Let's begin with the starting design, a nanobody of 112 residues that sits against a largely hydrophobic patch on an Actinomycetes protein of the polyketide cyclase / dehydrase and lipid transport family.

Here is the nanobody: EVQLVESGGGLVQAGGSLRLSCVASGITIEDTFMAWYRQPPGNERDWVATILEEDTLEADSVKGRFTVSRDNAKNTLYLQMNSLEPEDTATYYCWDDESDIWGQGTLVTVSS

And here is its target: MAHVDVSQEIGANQEDTWKVFSDLNSFEKWLTIHDKWYGEPPTDLTVGSTFTEQATIMGMSNKIDWVVEEFNAPSNMKISGKGLAGAQITFDLSVDPVSDTTSTASIVADFTGQMVVGAIGAAIERASDKECKASLEKLNELVS

Predicted complex (target, then binder):
């Protein structure tokens, strides 16, 4: 199993950060692993919403069919899908309030399956940690 | 200067086999994260297979037909392609994670 849990303070309040963080069309601006959406992603998300992403990590491109598992605006969205070699992937994107002008954005990601063991699994975990940290830095630049 | 040079491409009948090579110079590829990609004509580059240390992973579309391997003594990455299909027609590229360097590619054409 591979696990990533990263957070960063954002120079915008919870609501303003959430509007960008949860906007699938904004991913191309801040989410470093995001390549493209297949078709137009939905703009009104609820539990059960689906969308298909091409994402790349360590040069490995994945086509992922995501399903929204949790959607609690303005606090979190959890999505799940299957990636390379049938690996199960979850992302939990959350925003915690800090002040009227700041918030904390977090990404918690889990990867399970046979491909995420051994040396390749460790490399994927390390790369995912790096990409998620870089993505939160870009999110902060975008909303602050 | 770091270079990756692919070779072994060519024209092959469906059901046939080819072995691609990627010779690295300017870096040592022992135990490093490396991958093969392919770009079908008029399409985007697709991931094919990855190796790190002795562990390998292949895309679902090629699993069971393609095998990635490495000869550390020759500083060379290989892709053994069996049971080739016309859909495998593409330019194949070698990639190294540490240097973020791509090779120039080798064309594989699979005829029906």
């Amino acid at each position: 199993m591979a696990h990533v849990d990263v957070s960063q303070e954002i120079g915008a309040n919870q609501e303003d950060t959430w509007k960008v963080f949860s906007d699938l069309n904004s991913f191309e601006k801040w989410l470093t692993i995001h390549d493209k959406w297949y078709g137009e992603p939905p703009t009104d998300l609820t539990v059960g919403s689906t969308f298909t992403e091409q994402a790349t990590i360590m040069g490995m491109s994945n086509k992922i069919d995501w399903v929204v598992e949790e959607f609690n605006a303005p606090s979190n969205m959890k999505i799940s899908g299957k990636g390379l070699a049938g690996a199960q992937i979850t992302f939990d994107l959350s925003v915690d309030p800090v002040s009227d002008t700041t918030s904390t954005a977090s990404i918690v990601a889990d990867f399970t399956g046979q491909m995420v063991v051994g040396a390749i699994g460790a490399a994927i975990e390390r790369a995912s940690d790096k990409e998620c940290k870089a993505s939160l830095e870009k999110l902060n630049e975008l909303v602050s | 200067e770091v270079q990756l040079v692919e070779s072994g491409g060519g024209l092959v009948q469906a059901g046939g086999s080819l072995r691609l090579s990627c010779v690295a110079s300017g870096i040592t590829i022992e135990d490093t994260f490396m991958a093969w990609y392919r770009q079908p004509p008029g399409n985007e580059r697709d991931w094919v297979a990855t190796i790190l240390e002795e562990d390998t992973l292949e895309a679902d579309s090629v699993k069971g037909r393609f095998t990635v391997s490495r000869d550390n003594a020759k500083n060379t990455l290989y892709l053994q392609m069996n049971s080739l299909e016309p859909e495998d027609t593409a330019t194949y590229y070698c990639w190294d994670d540490e240097s973020d360097i791509w090779g120039q590619g080798t064309l594989v054409t699979v005829s029906s």

Every structure and outcome I describe is a model's prediction, and none comes from an experiment. Numbering runs sequentially along each chain, with no antibody scheme.

On one side of the site, the binder's F33, Y37, W47 and W95 gather around target M58, G59 and M60, with Y37 hydrogen bonding to the backbone. On the other, CDR2 residues L52, E53, D55 and L57 cover target M115 and the helical A119 and I120. Binder E44 adds a salt bridge to target K36. All substitutions are in the binder, and each design is built on and compared with the best so far, which I'll call the reference.

We start with T50→M + D55→S + L57→T, all in CDR2. T50 grazes target M60 and I120, D55 hydrogen bonds to the A119 backbone and rests on I120, and L57 lies against M115. Carrying these substitutions, the binder is predicted to be severely impaired in binding. It has no reliable pose, so I can only suspect a loosened grip around the helix. The starting design remains the reference.

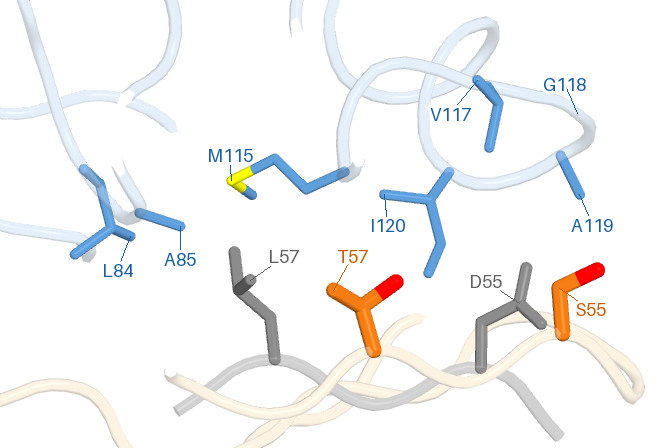
D55→S + L57→T, with old side chains gray and new ones orange, near target M115, A119 and I120 in blue. Throughout, dashed lines are the polar contacts of just the one model drawn; the description keeps to bonds found in a majority of the models.

Next comes F33→Y + E54→G + D97→Y. F33, in CDR1, touches target M58, M60 and A123, E54 has no steady partner, and D97, in CDR3, just brushes M58. This combination is predicted to enhance affinity greatly, and it becomes the reference. Y33 hydrogen bonds to the backbone of target M58 and both tyrosines pack against that residue, while G54 stays free and binder Y37 loses its bond to target M60. Aromatic rings suit methionine's polarizable side chain, which may explain the gain, though I can't credit any one substitution.

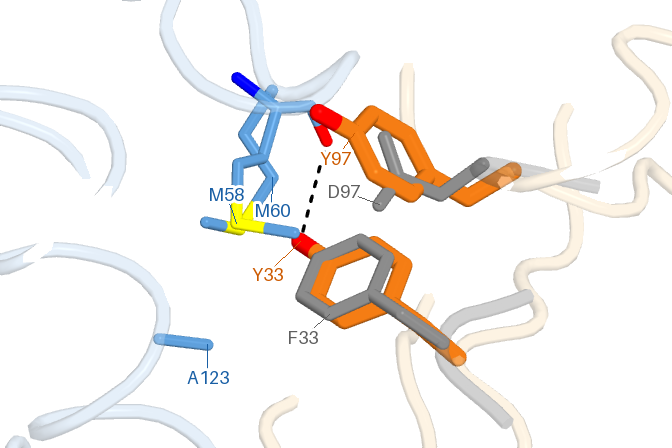
F33→Y + D97→Y, with target M58, M60 and A123.

Now take Y33→W + L57→S + W95→V. Y33 holds target M58, L57 spans M115 and I120, and W95 covers M58 and G59. Introducing these sharply lowers predicted affinity, and we keep the reference. No dependable pose emerges, perhaps because both sides of the site are disturbed at once.

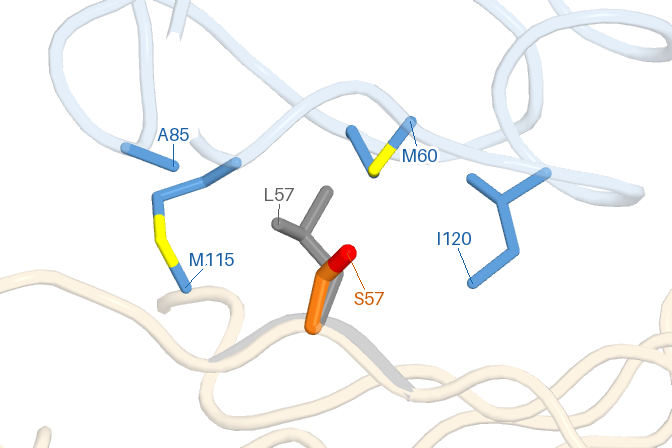
L57→S, laid onto the earlier design's pose, near target M115 and I120.

Y33→P + D55→E + Y97→L replaces both tyrosines on target M58 and the aspartate bonded to target A119. In this variant, the modelled interaction is greatly weakened, and the binder cannot be placed with confidence. Proline has no hydroxyl to offer, and glutamate may be too long for the aspartate's bond.

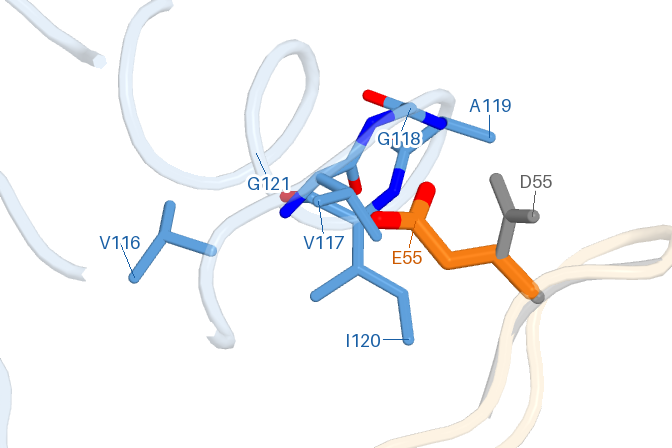
D55→E, overlaid on the earlier pose, beside target G118, A119 and I120.

Consider E53→G + E58→Y + Y97→E. E53 rests on target A119, the binder's E58 skims target A85, and Y97 lies on target M58. With these, predicted binding is impaired relative to the reference. G53 loses its contact, Y58 still only skims A85, and E97 stays against M58. A carboxylate is probably a poorer partner for methionine than a ring, and the lost packing may also matter.

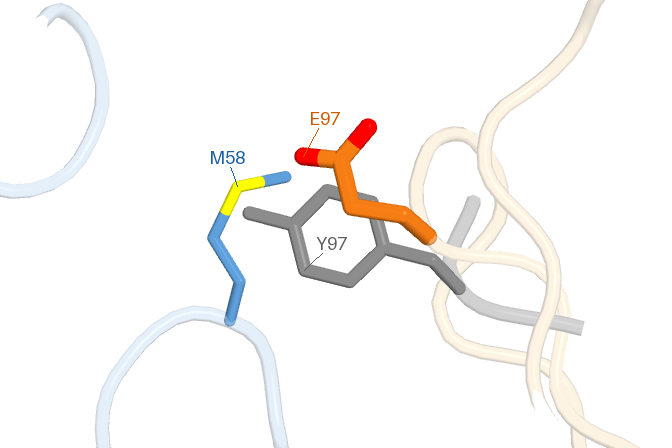
Y97→E, with target M58.

In Y33→M + L52→F + D55→S, the outgoing Y33 and D55 bond to the target backbone at M58 and A119, and L52 sits on A119 and I120. The set is predicted to reduce affinity substantially. There is no trustworthy pose to inspect, but changing two hydrogen-bonding side chains together is a plausible cause.

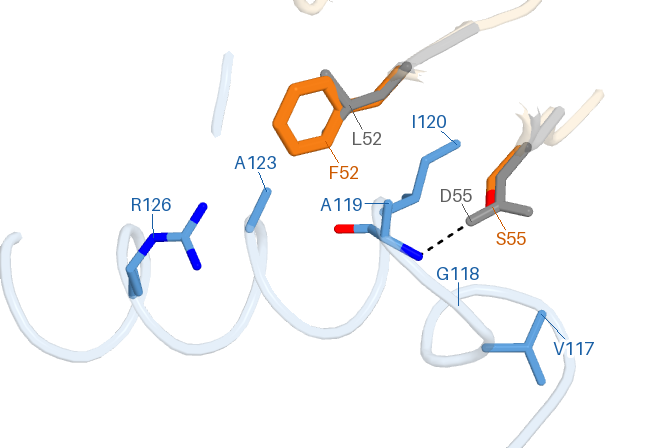
D55→S + L52→F, near target A119, I120 and A123.

Then we have D55→L + W95→R + Y97→V. D55 engages target A119 and I120, W95 covers M58 and G59, and Y97 shares M58. Making these substitutions lowers computed affinity a great deal and leaves the pose unresolved. Leucine's side chain cannot hydrogen bond, and arginine may be unwelcome beside a methionine.

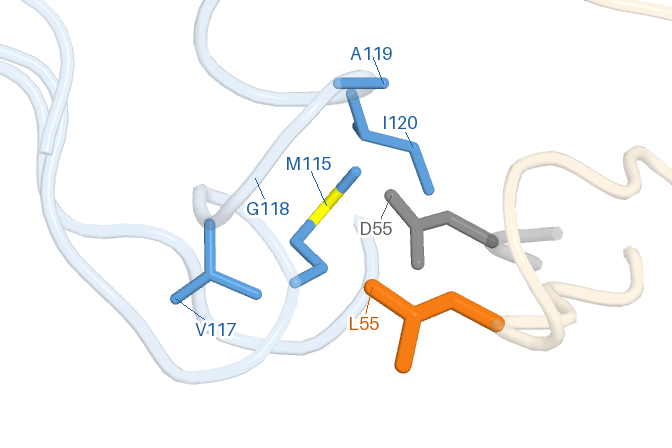
D55→L, with target G118, A119 and I120.

Let's turn to Y33→F + G54→S + E58→Y. Y33 bonds to the backbone of target M58, while G54 has no stable contact and E58 hardly reaches target A85. Here the predicted interaction is weakened, so the reference stands. F33 packs against target M58, M60 and A123 without the hydrogen bond. Since neither S54 nor Y58 makes steady contact, the missing hydroxyl is my likeliest explanation, although it isn't isolated.

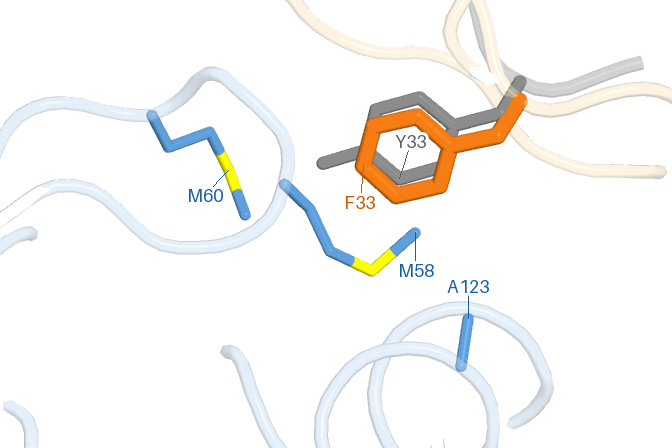
Y33→F, among target M58, M60 and A123.

The next design is L57→I + E58→I + W95→A. L57 touches target M115 and I120, E58 grazes A85, and W95 lies over M58 and G59. Carrying these, the binder is improved in predicted binding, and all three pass into the new reference. I57 keeps the leucine's partners, while I58 and A95 make no lasting contact. Now look at the rest of the binder: Y97 packs against target G59 and bonds to its backbone, and T50 settles onto target M60, although the E44 salt bridge is lost. Removing the bulky tryptophan may let Y97 move in closer.

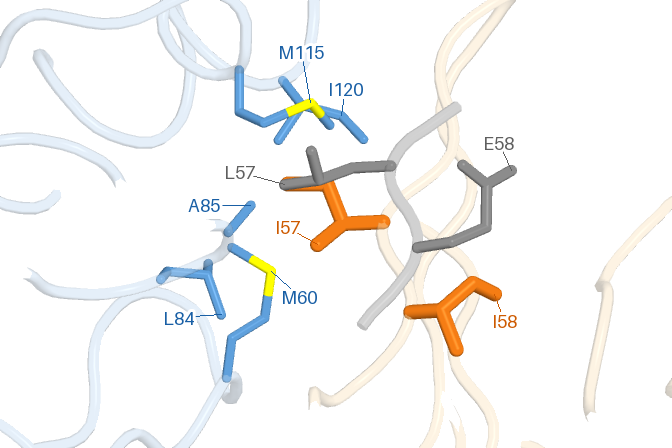
L57→I + E58→I, near target A85, M115 and I120.

From there we go to T50→F + Y97→H + E98→L. T50 rests on target M60, Y97 holds M58 and G59, and E98 brushes M58. Compared with the reference, this is expected to reduce affinity markedly. F50 reaches target G59 and M60, and binder D46 and W47 gain hydrogen bonds to target S61. But H97 only grazes G59, L98 has no steady contact, and binder Y37 stops packing on G59. The new bonds apparently cannot repay a looser hold on M58 and G59.

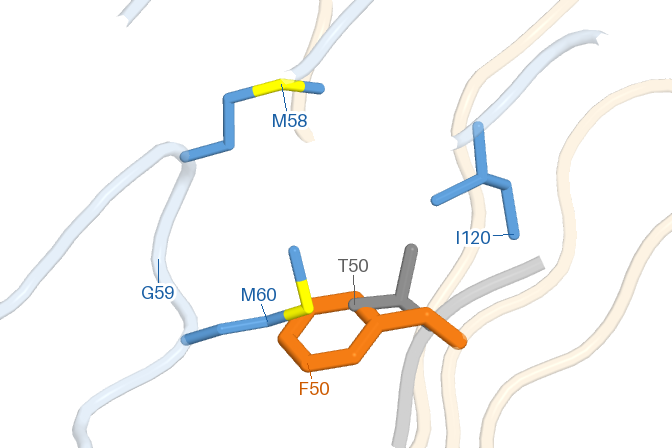
T50→F, with target M58, G59, M60 and I120.

Y33→F + D55→F + Y97→W changes three residues that bond to target backbone: Y33 at M58, D55 now at both A119 and I120, and Y97 at G59. Introducing it lowers predicted affinity steeply, with no convincing pose. I infer that aromatic bulk is no replacement for well-placed polar groups.

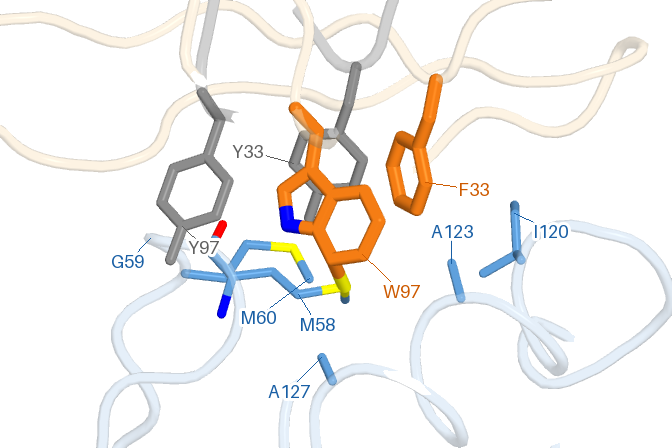
Y97→W + Y33→F, around target M58, G59, M60 and A123.

What about T56→P + I57→P + Y97→N? T56 skims target I120, I57 covers M115 and I120, and Y97 grips M58 and G59. In this variant, the computed interaction is much weaker and the placement uncertain. Consecutive prolines could distort CDR2, and asparagine lacks tyrosine's reach.

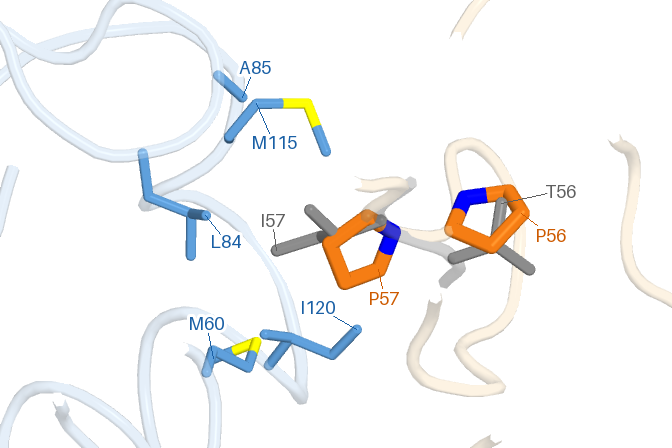
I57→P + T56→P, set on the earlier pose, near target M115 and I120.

We move to T50→V + Y97→S + E98→R. T50 touches target M60, Y97 holds M58 and G59, and E98 lies at the edge of M58. So substituted, the binder is predicted to be badly impaired in binding. I have no firm pose to read, but serine is probably too short to put its hydroxyl where tyrosine does.

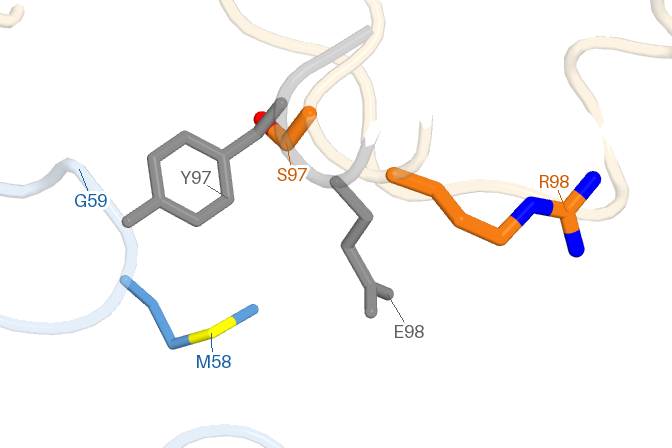
Y97→S + E98→R, superimposed on the earlier pose, with target M58 and G59.

Y33→N + D55→V + I57→F alters Y33, on target M58 and A123, along with D55, bonded to A119 and I120, and I57, against M115 and I120. It is predicted to reduce affinity heavily, and no clear pose is found. Losing both a ring and a carboxylate might undermine both sides of the site.

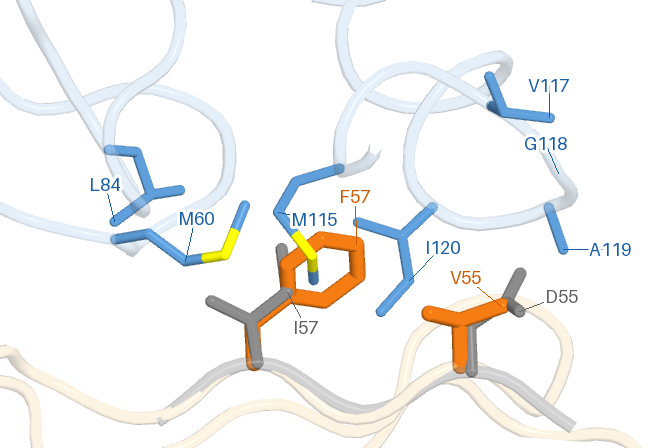
I57→F + D55→V, laid onto the earlier pose, near target M115, A119 and I120.

Within CDR2, take T50→L + L52→F + D55→V. T50 meets target M60, while L52 and D55 share A119 and I120. These substitutions lower expected affinity considerably, leaving no reliable pose. Extra hydrophobic surface seems unable to make up for the aspartate's hydrogen bonds, and crowding may contribute.

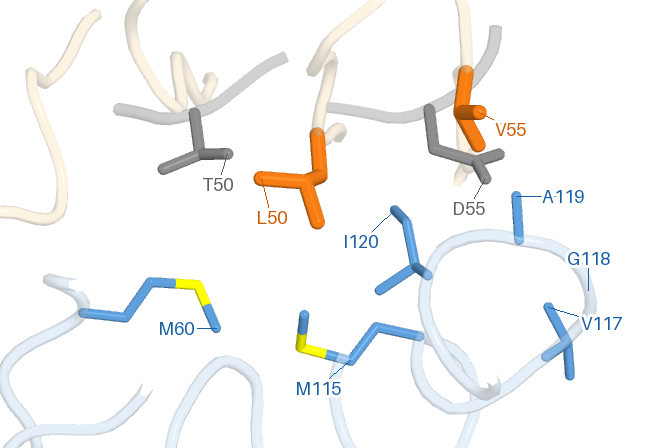
D55→V + T50→L, with target M60, A119 and I120.

Now Y33→F + I57→L + Y97→D. The tyrosines bond to the backbone of target M58 and G59, and I57 touches M115 and I120. In this variant, the modelled interaction is far weaker. F33 and D97 still pack against M58, but neither makes its predecessor's hydrogen bond. L57 keeps only M115, and binder T50 comes off target M60. Those missing bonds and the thinner packing probably both count.

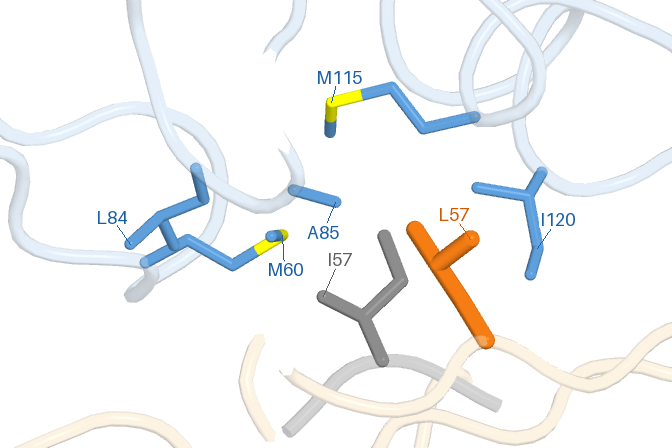
I57→L, near target M60, M115 and I120.

Compare Y33→F + L52→F + I57→L. Y33 bonds to target M58 and touches A123, L52 rests on A119 and I120, and I57 on M115 and I120. Carrying this set, the binder is strongly impaired in predicted binding. Yet F52 keeps the same partners, F33 adds target M60, and L57 adds M60 and L84. The packing contacts don't explain the drop, though the lost hydrogen bond at position 33 may account for some of it.

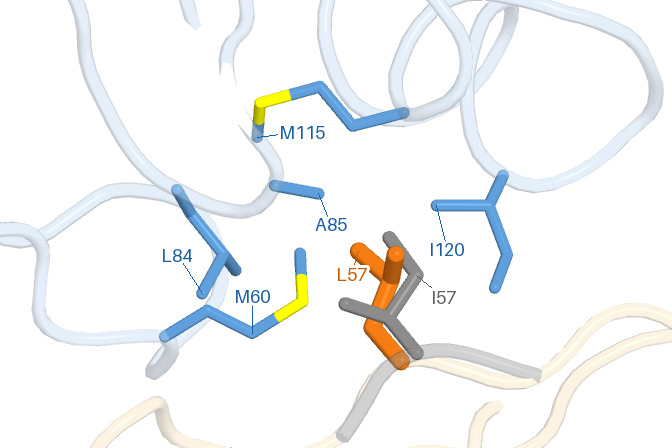
I57→L, with target M60, L84, M115 and I120.

In D55→M + T56→L + E98→D, the outgoing D55 bonds to target A119 and I120, while T56 and E98 lightly touch I120 and M58, respectively. The combination is predicted to reduce affinity greatly, and the reference stays. With the pose undetermined, I suspect the aspartate's loss, since the other two make so little contact.

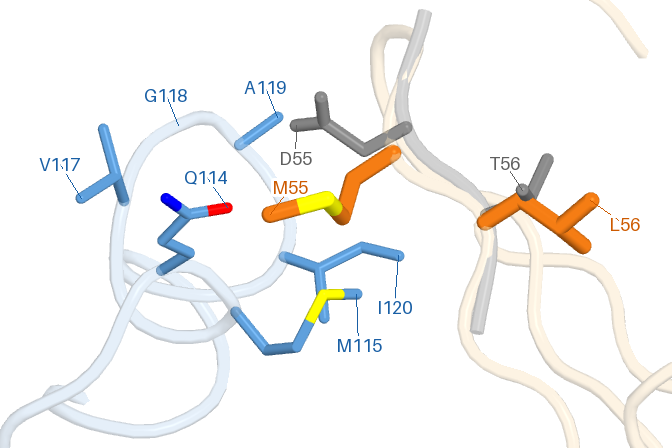
D55→M + T56→L, overlaid on the earlier pose, near target M115, A119 and I120.

So the best design overall is the starting nanobody with F33→Y + E54→G + L57→I + E58→I + W95→A + D97→Y. It is predicted to bind far better than the start, through an interface modelled with moderate confidence.

Here is its sequence: EVQLVESGGGLVQAGGSLRLSCVASGITIEDTYMAWYRQPPGNERDWVATILEGDTIIADSVKGRFTVSRDNAKNTLYLQMNSLEPEDTATYYCADYESDIWGQGTLVTVSS

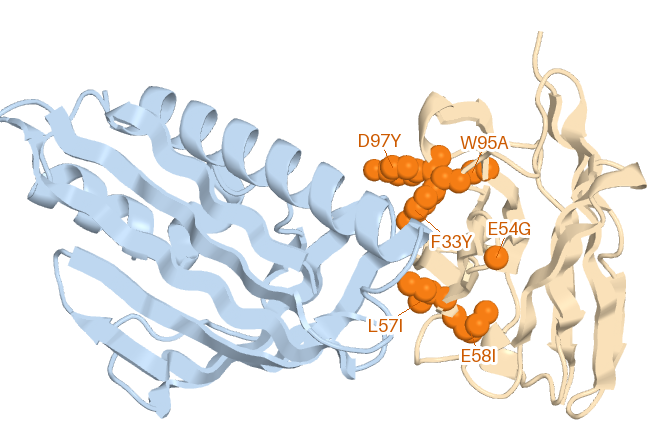
The whole final complex, with the target pale blue, the binder pale orange, and side chains that differ from the start as orange spheres.

What does this target want from a binder? Because the substitutions come in threes, lessons about single positions are inferences. The predictions favor hydrophobic packing pinned by hydrogen bonds to the target's backbone. Around target M58, G59 and M60, that means tyrosines at binder positions 33 and 97, each offering a ring and a hydroxyl, supported by framework Y37 and W47 and by threonine at 50. Position 95 can be as small as alanine, which may give Y97 room. Around target M115, A119 and I120, they favor aspartate at binder position 55, flanked by leucine at 52 and isoleucine at 57, with E53 resting on A119. Binder positions 54 and 58 contribute little direct contact, and the best design does without the E44 salt bridge.

The predictions argue against giving up either tyrosine, even for another aromatic, and against replacing D55, since every design that does so lacks a reliable pose. Designs with greasier side chains at 50, phenylalanine at 52 or prolines in CDR2 also fare poorly. However hydrophobic this patch looks, the predictions favor keeping those backbone hydrogen bonds over adding bulk.